The target was the intein N-terminal splicing region from Flavobacteriaceae.

Target sequence: MKKILIGIFFLGLTNLIYSQTAFHPESFFSKIKTLSTVNAAYINNVFDANNSKRVVYLENKVAEYDIKKQPLFNKEFESYIVVFEEHNNYQGSINATYDENGEIINTHEKFKNIKLPFLVLNVINKTYPGFIIQSNFYIVNYSKNKATKKFFKVKIEKEGEIKSLKINPEGKII

Starting minibinder: MSLKIRIIASFTVDDDDDDALTREQYRERALRILRRAREELDDDDDVEVEFAIEVTYDGDSGTETIRLED

Folding the sequences together gives this model.
């Protein structure tokens, strides 16, 4: 992983960055800015390159959100629950709890009917041949300093027989 | 992609505090904060924002969620 270390060293000389904008500085700064967000721990735990664009988009919105710059922000409030909802037919949401410093304490993500990863499709087809996938939910539970839980709830059917499966992103039925 | 954001700010009231306000006073204070927040909110065609304040009265006597009404 060619990492933040190169970017951090370069960012550590931020005054020099303005002096040395000889290459694609905007793209480079965007990558470094994303990696140095206040909520990097959240995005590092929930991000998956195989996730649908719907999930990635909303997770990035959660990670970028700065509760301290919002008009409702007040130091006397103990916490902020922020619900990010898709404003369309997709039915996806992320509930994120921010503390008074803008750090994410926990999140719950639920997305209806996203594109299933190949490993999930494969285990269903092998274990339940002839079943048709009717619907799914993608669920992510994140809490600071705890293992992140990610899974799909998949409803399948064959000739009126309905099964509900819980499958992790690696293709293991749980 | 269109986005809806709902922000719920929370605080707890100590029922044993001699300086505690009444529930109606806390509600009026919350409504004033919400009105100011709505007035300061920048419009964004791609983002819809709603605010609420949740007040929890210590000792499990209740939780009230306060929203602006149009």

All structures and changes in binding described here were computed predictions, and none was checked by experiment.

The first candidate carried R6M, in the binder's first strand, and was predicted to bind about as well as the starting design, which remained the current lead. Methionine kept the backbone hydrogen bond to target V83 but lost arginine's side-chain contact with V83 and its salt bridge to target E85. Those side-chain interactions apparently added little.

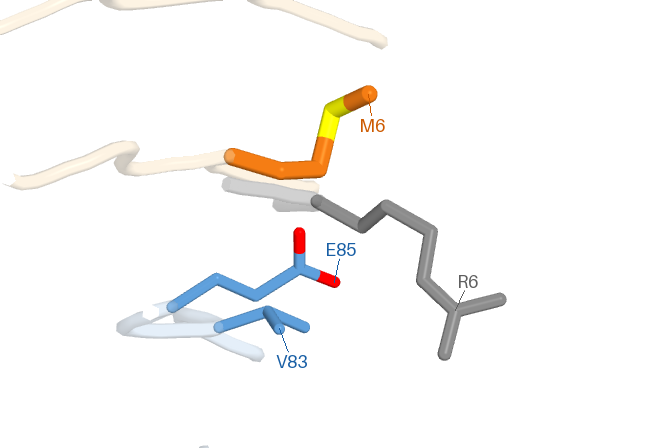
R6M beside target V83 and E85, with the old side chain in gray, the new one in orange and target residues in blue. Dashes in these pictures mark polar contacts in a single prediction; some don't hold up in repeat predictions, and the text doesn't count them.

F11K, farther along the same strand, was expected to enhance affinity, and this candidate became the current lead. Phenylalanine had rested against target F77. Lysine preserved that contact and added a salt bridge to target E76. Its hydrocarbon stem and charged tip probably suited a spot where an aromatic ring adjoined an acidic residue.

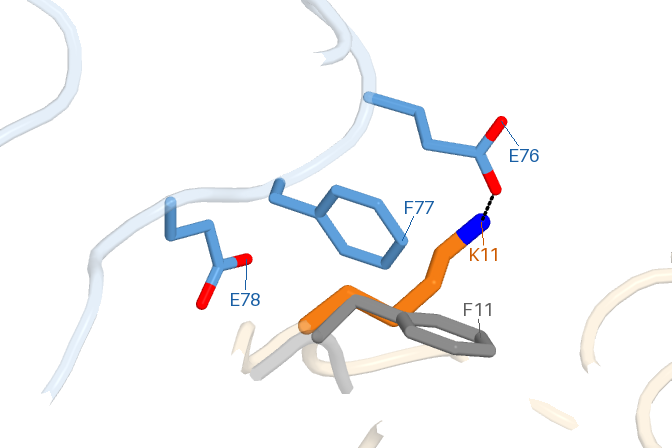
F11K with target E76, F77 and E78.

With R29M, in the binder's first helix, predicted affinity was essentially unchanged, and the mutation was not kept. Arginine's salt bridge to target E76 disappeared, and methionine found no lasting partner. Binder K11 meanwhile gained a hydrogen bond to the E76 backbone, which may have offset the loss.

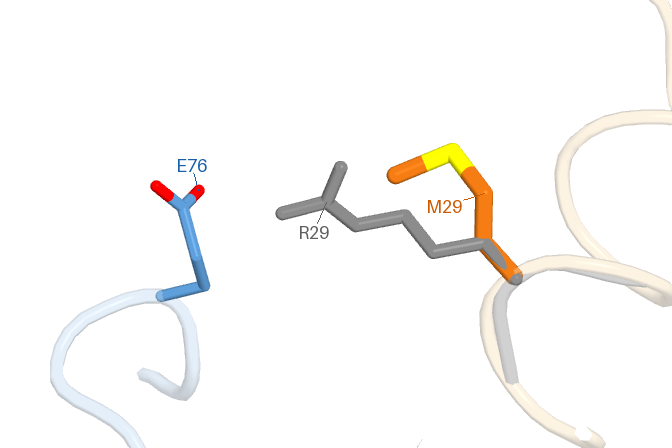
R29M with target E76.

A37G, in the same helix, made the design less likely to bind, by the model, and was dropped. Alanine's methyl group had nestled against target P71 and L72, whereas glycine only grazed P71. Removing the methyl probably loosened this nonpolar contact, and glycine's flexibility may also have weakened the helix.

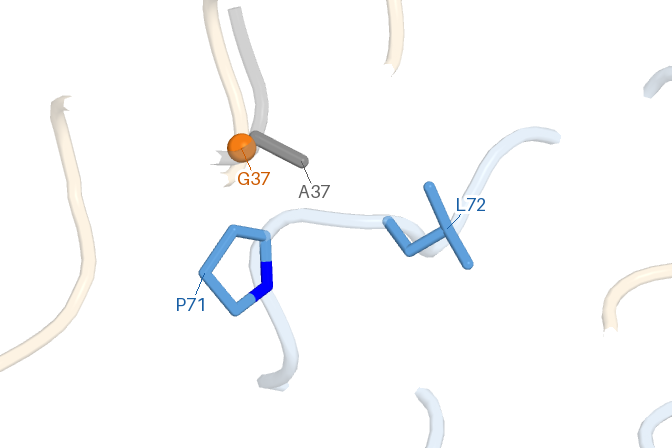
A37G with target P71 and L72.

The candidate with S10V, in the first strand, was predicted to bind better and became the current lead. Valine retained serine's backbone hydrogen bonds to target E78 and S79 and added side-chain contact with target S79 and I81. A branched, nonpolar residue favors strand geometry and plausibly covered I81 better than serine could. Nearby, binder Y26 gained a hydrogen bond to target E76, while binder K11 lost its salt bridge to that residue.

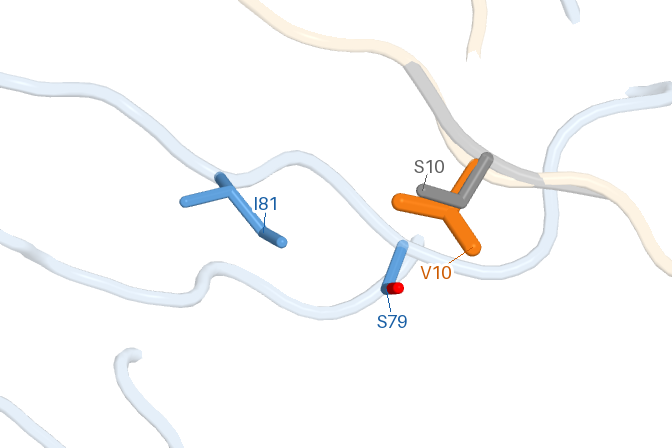
S10V with target S79 and I81.

F51Y, in the binder's second strand, left predicted affinity about where it was and was not adopted. Phenylalanine had touched target P71 and L72, while tyrosine held only L72. The position seemed to tolerate the added hydroxyl without profiting from it.

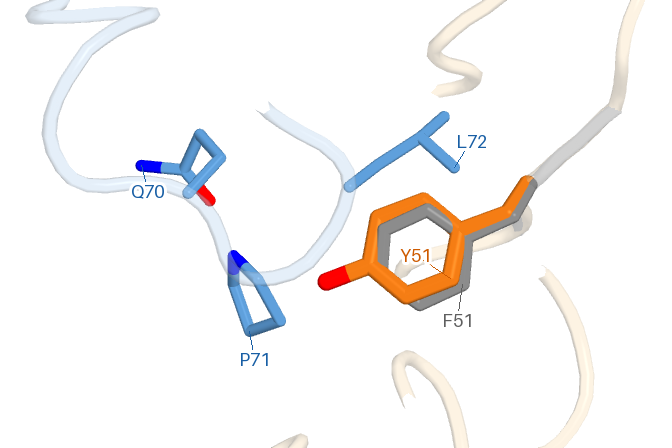
F51Y with target Q70, P71 and L72.

The next candidate combined L3E and A9S in the first strand with L34M in the first helix. Predicted affinity fell sharply, and the current lead stood. At binder position 3, leucine's contact with target K61 became a salt bridge, and the glutamate also lay against target Y57 and hydrogen-bonded to it. Serine at position 9 kept alanine's contacts with target F77 and Y80 but lost L72, which position 34 only brushed as either leucine or methionine. The hydrogen bond from binder Y26 to target E76 also vanished. A hydroxyl in nonpolar surroundings may have outweighed the new polar contacts, but this candidate could not separate the three mutations.

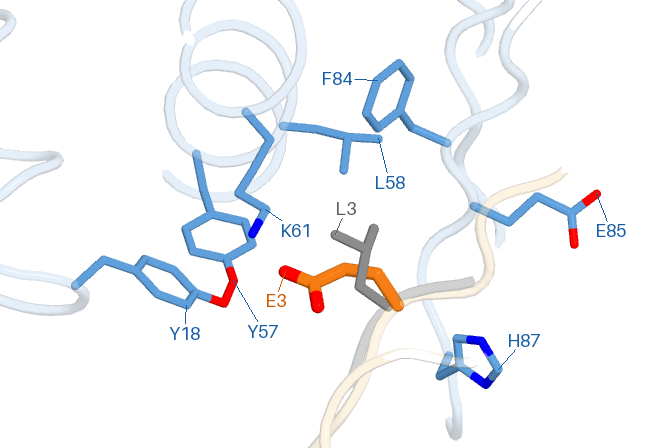
L3E with target Y18, Y57, L58, K61, F84, E85 and H87.

M1A at the binder's N-terminus, together with R6A and I7V in the first strand, gave a candidate that was more likely to bind, by the model. It became the current lead. Position 1 kept its backbone hydrogen bond to target H87. Position 6 stayed paired with the backbone of target V83 but gave up its side-chain contacts with V83 and E85. Valine at position 7 still met target L72 and V82 without reaching Y65 and Q70 as isoleucine had. These losses did not explain the improvement, and no single mutation could be credited.

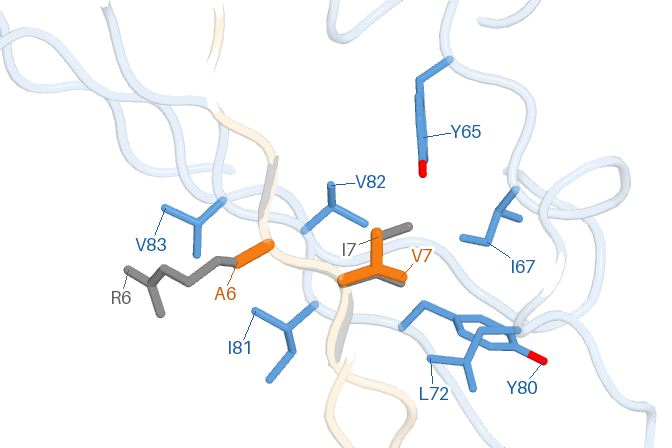
I7V and R6A with target Y65, I67, L72, Y80, I81, V82 and V83.

A9S on its own was expected to reduce affinity and was set aside. Like alanine, serine sat among target L72, F77 and Y80, but binder V7 lost contact with L72. Burying a hydroxyl in this largely nonpolar pocket probably carried a cost in shedding water. The result suggested that A9S had contributed to the earlier triple mutant's decline, without showing that it accounted for all of it.

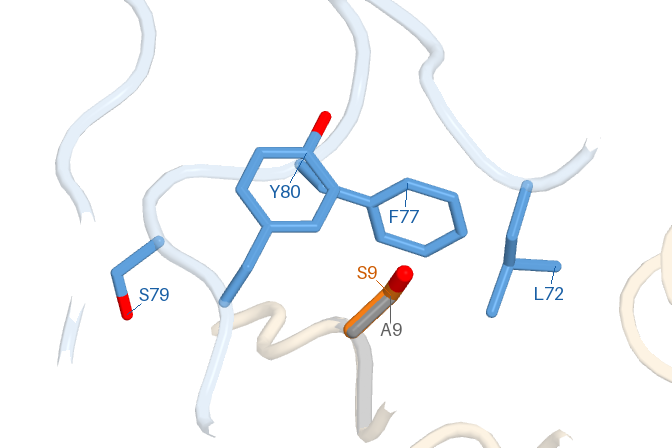
A9S with target L72, F77, S79 and Y80.

The candidate bearing I8T, in the first strand, was about as likely to bind as the current lead, by the model, so isoleucine stayed. Threonine maintained the backbone hydrogen bond to target I81 but lost the side-chain contact with it. As at position 6, backbone pairing seemed to matter more than the side chain.

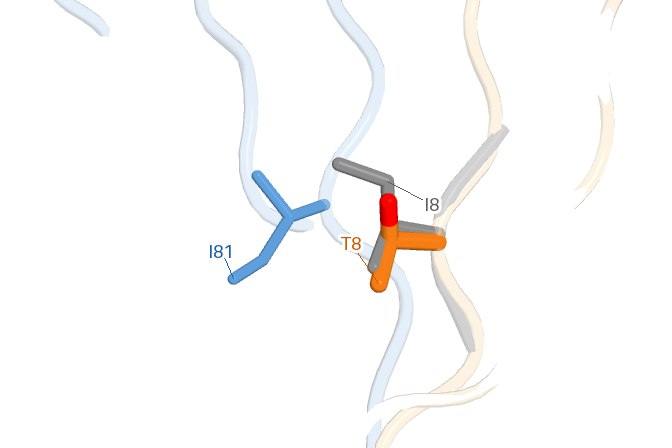
I8T with target I81.

A candidate with A1L and S2W in the N-terminal loop and I33P in the first helix was predicted to bind far worse and was discarded. Position 1 lost its backbone hydrogen bond to target H87, while tryptophan at position 2 formed one, where serine had only skimmed target Y57 and H87. Isoleucine at position 33 had leaned on target F77, but proline made only faint contact with target L72. New contacts appeared from binder L3 to target F84 and from binder L34 and I53 to L72. Proline lacks the amide hydrogen that a helix needs, so a distorted helix was a plausible cause, although I33P was not tested alone.

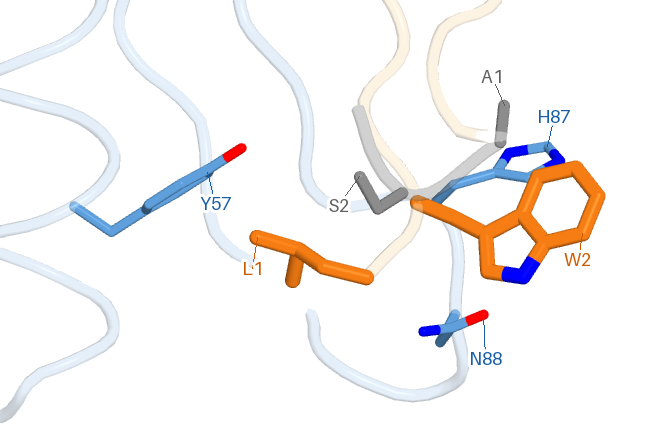
S2W and A1L with target Y57, H87 and N88.

With A9I, in the first strand, predicted affinity fell steeply, and alanine was retained. Isoleucine contacted the same target residues, L72, F77 and Y80, yet binder V7 came away from L72 and binder I53 from F77. Binder K4 gained a contact with target E85. The larger side chain probably overfilled the pocket and pushed its neighbors off the target.

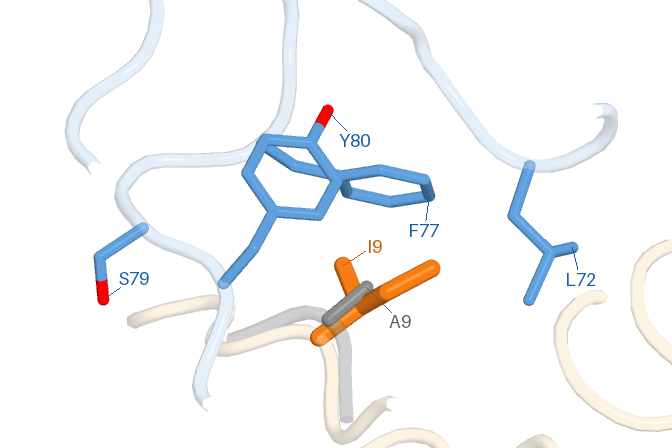
A9I with target L72, F77, S79 and Y80.

Combining I8V in the first strand with R29P and L34Q in the first helix was expected to reduce affinity greatly, and none of the three was kept. Valine preserved the backbone bond to target I81 but not the side-chain contact. Proline removed the salt bridge to target E76, and glutamine, like leucine before it, scarcely reached target L72. Binder K11 lost target F77, while binder I53 gained L72. Similar contact losses at positions 8 and 29 had been tolerated earlier, so the likelier cause was a helix disturbed by proline or by the polar residue at 34, though neither was isolated.

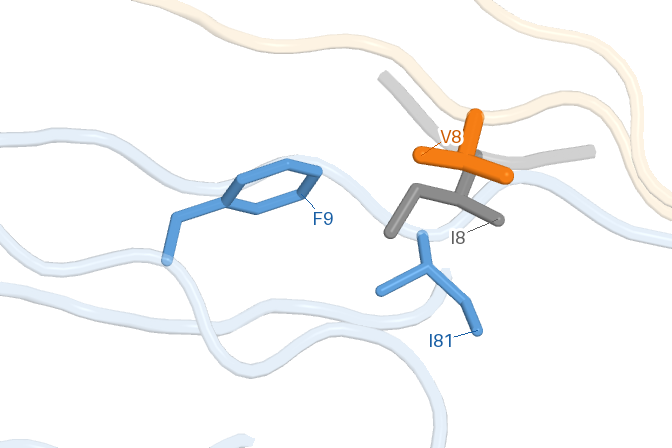
I8V with target F9 and I81, the old binder laid onto the new pose.

I5K, in the first strand, yielded a candidate that was predicted to bind worse, leaving the current lead in place. Lysine kept isoleucine's contact with target F84 and also reached target Y65, but binder V7 lost target L72. A flexible, charged side chain probably suited this aromatic patch less well than a branched, nonpolar one.

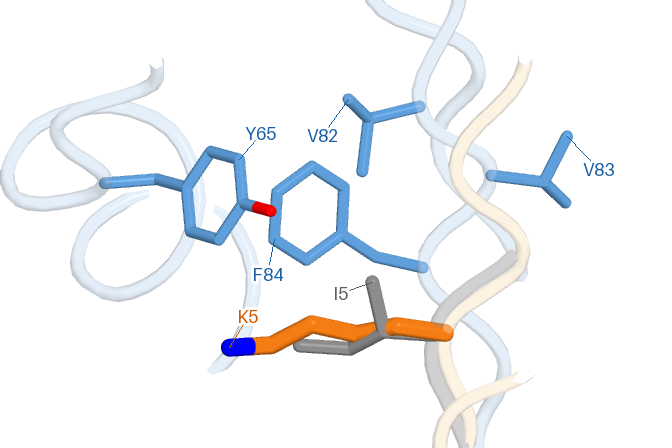
I5K with target Y65, V82, V83 and F84.

A9M made the design much less likely to bind, by the model, and was not carried forward. Methionine met target L72, F77 and Y80 just as alanine had, while binder F51 lost contact with target P71. Since flexible methionine fared as poorly as branched isoleucine, bulk seemed to be the problem they shared.

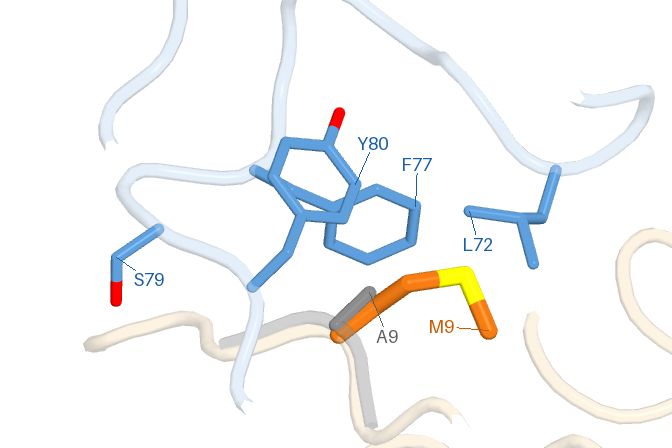
A9M with target L72, F77, S79 and Y80.

The best design overall was the candidate that added M1A, R6A and I7V to F11K and S10V. It was predicted to bind far better than the starting design, and its interface was modelled with confidence.

Final sequence: ASLKIAVIAVKTVDDDDDDALTREQYRERALRILRRAREELDDDDDVEVEFAIEVTYDGDSGTETIRLED

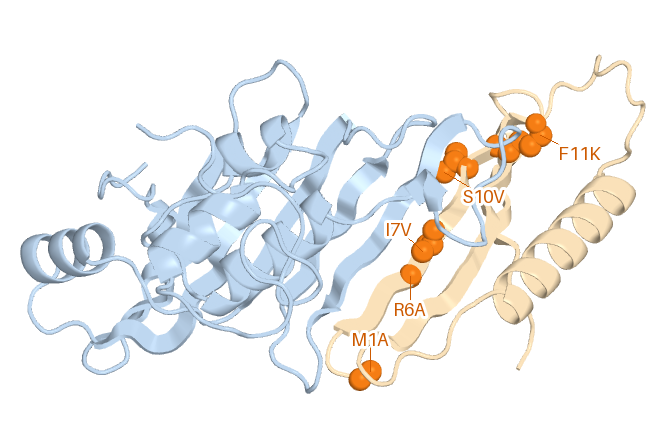
The final complex, with the target in pale blue, the binder in pale orange and the side chains that differ from the start as orange spheres.

The predictions favored a binder whose first strand paired with target residues E78 to E85 through the backbone of positions 4, 6, 8 and 10, with further hydrogen bonds from binder positions 1 and 12 at either end. Positions 6 and 8 tolerated the loss of their side-chain contacts, whereas position 10 did better with valine against target S79 and I81. On the strand's other face, the predictions favored nonpolar isoleucine at 5 against target F84, a branched aliphatic residue at 7 against target L72 and V82, and lysine over phenylalanine at 11 beside target F77. Position 9 needed to be both small and nonpolar: alanine, lying among target L72, F77 and Y80, was preferred to every replacement tried.

Binder I33, A37, F51 and I53 completed the nonpolar cover over target P71, L72 and F77. Binder Y26 and R29 engaged target E76, though the R29 salt bridge appeared dispensable. The predictions argued against bulk or a hydroxyl at position 9, lysine at 5 and glycine at 37. They also argued against proline in the first helix, although that evidence came only from combined mutations.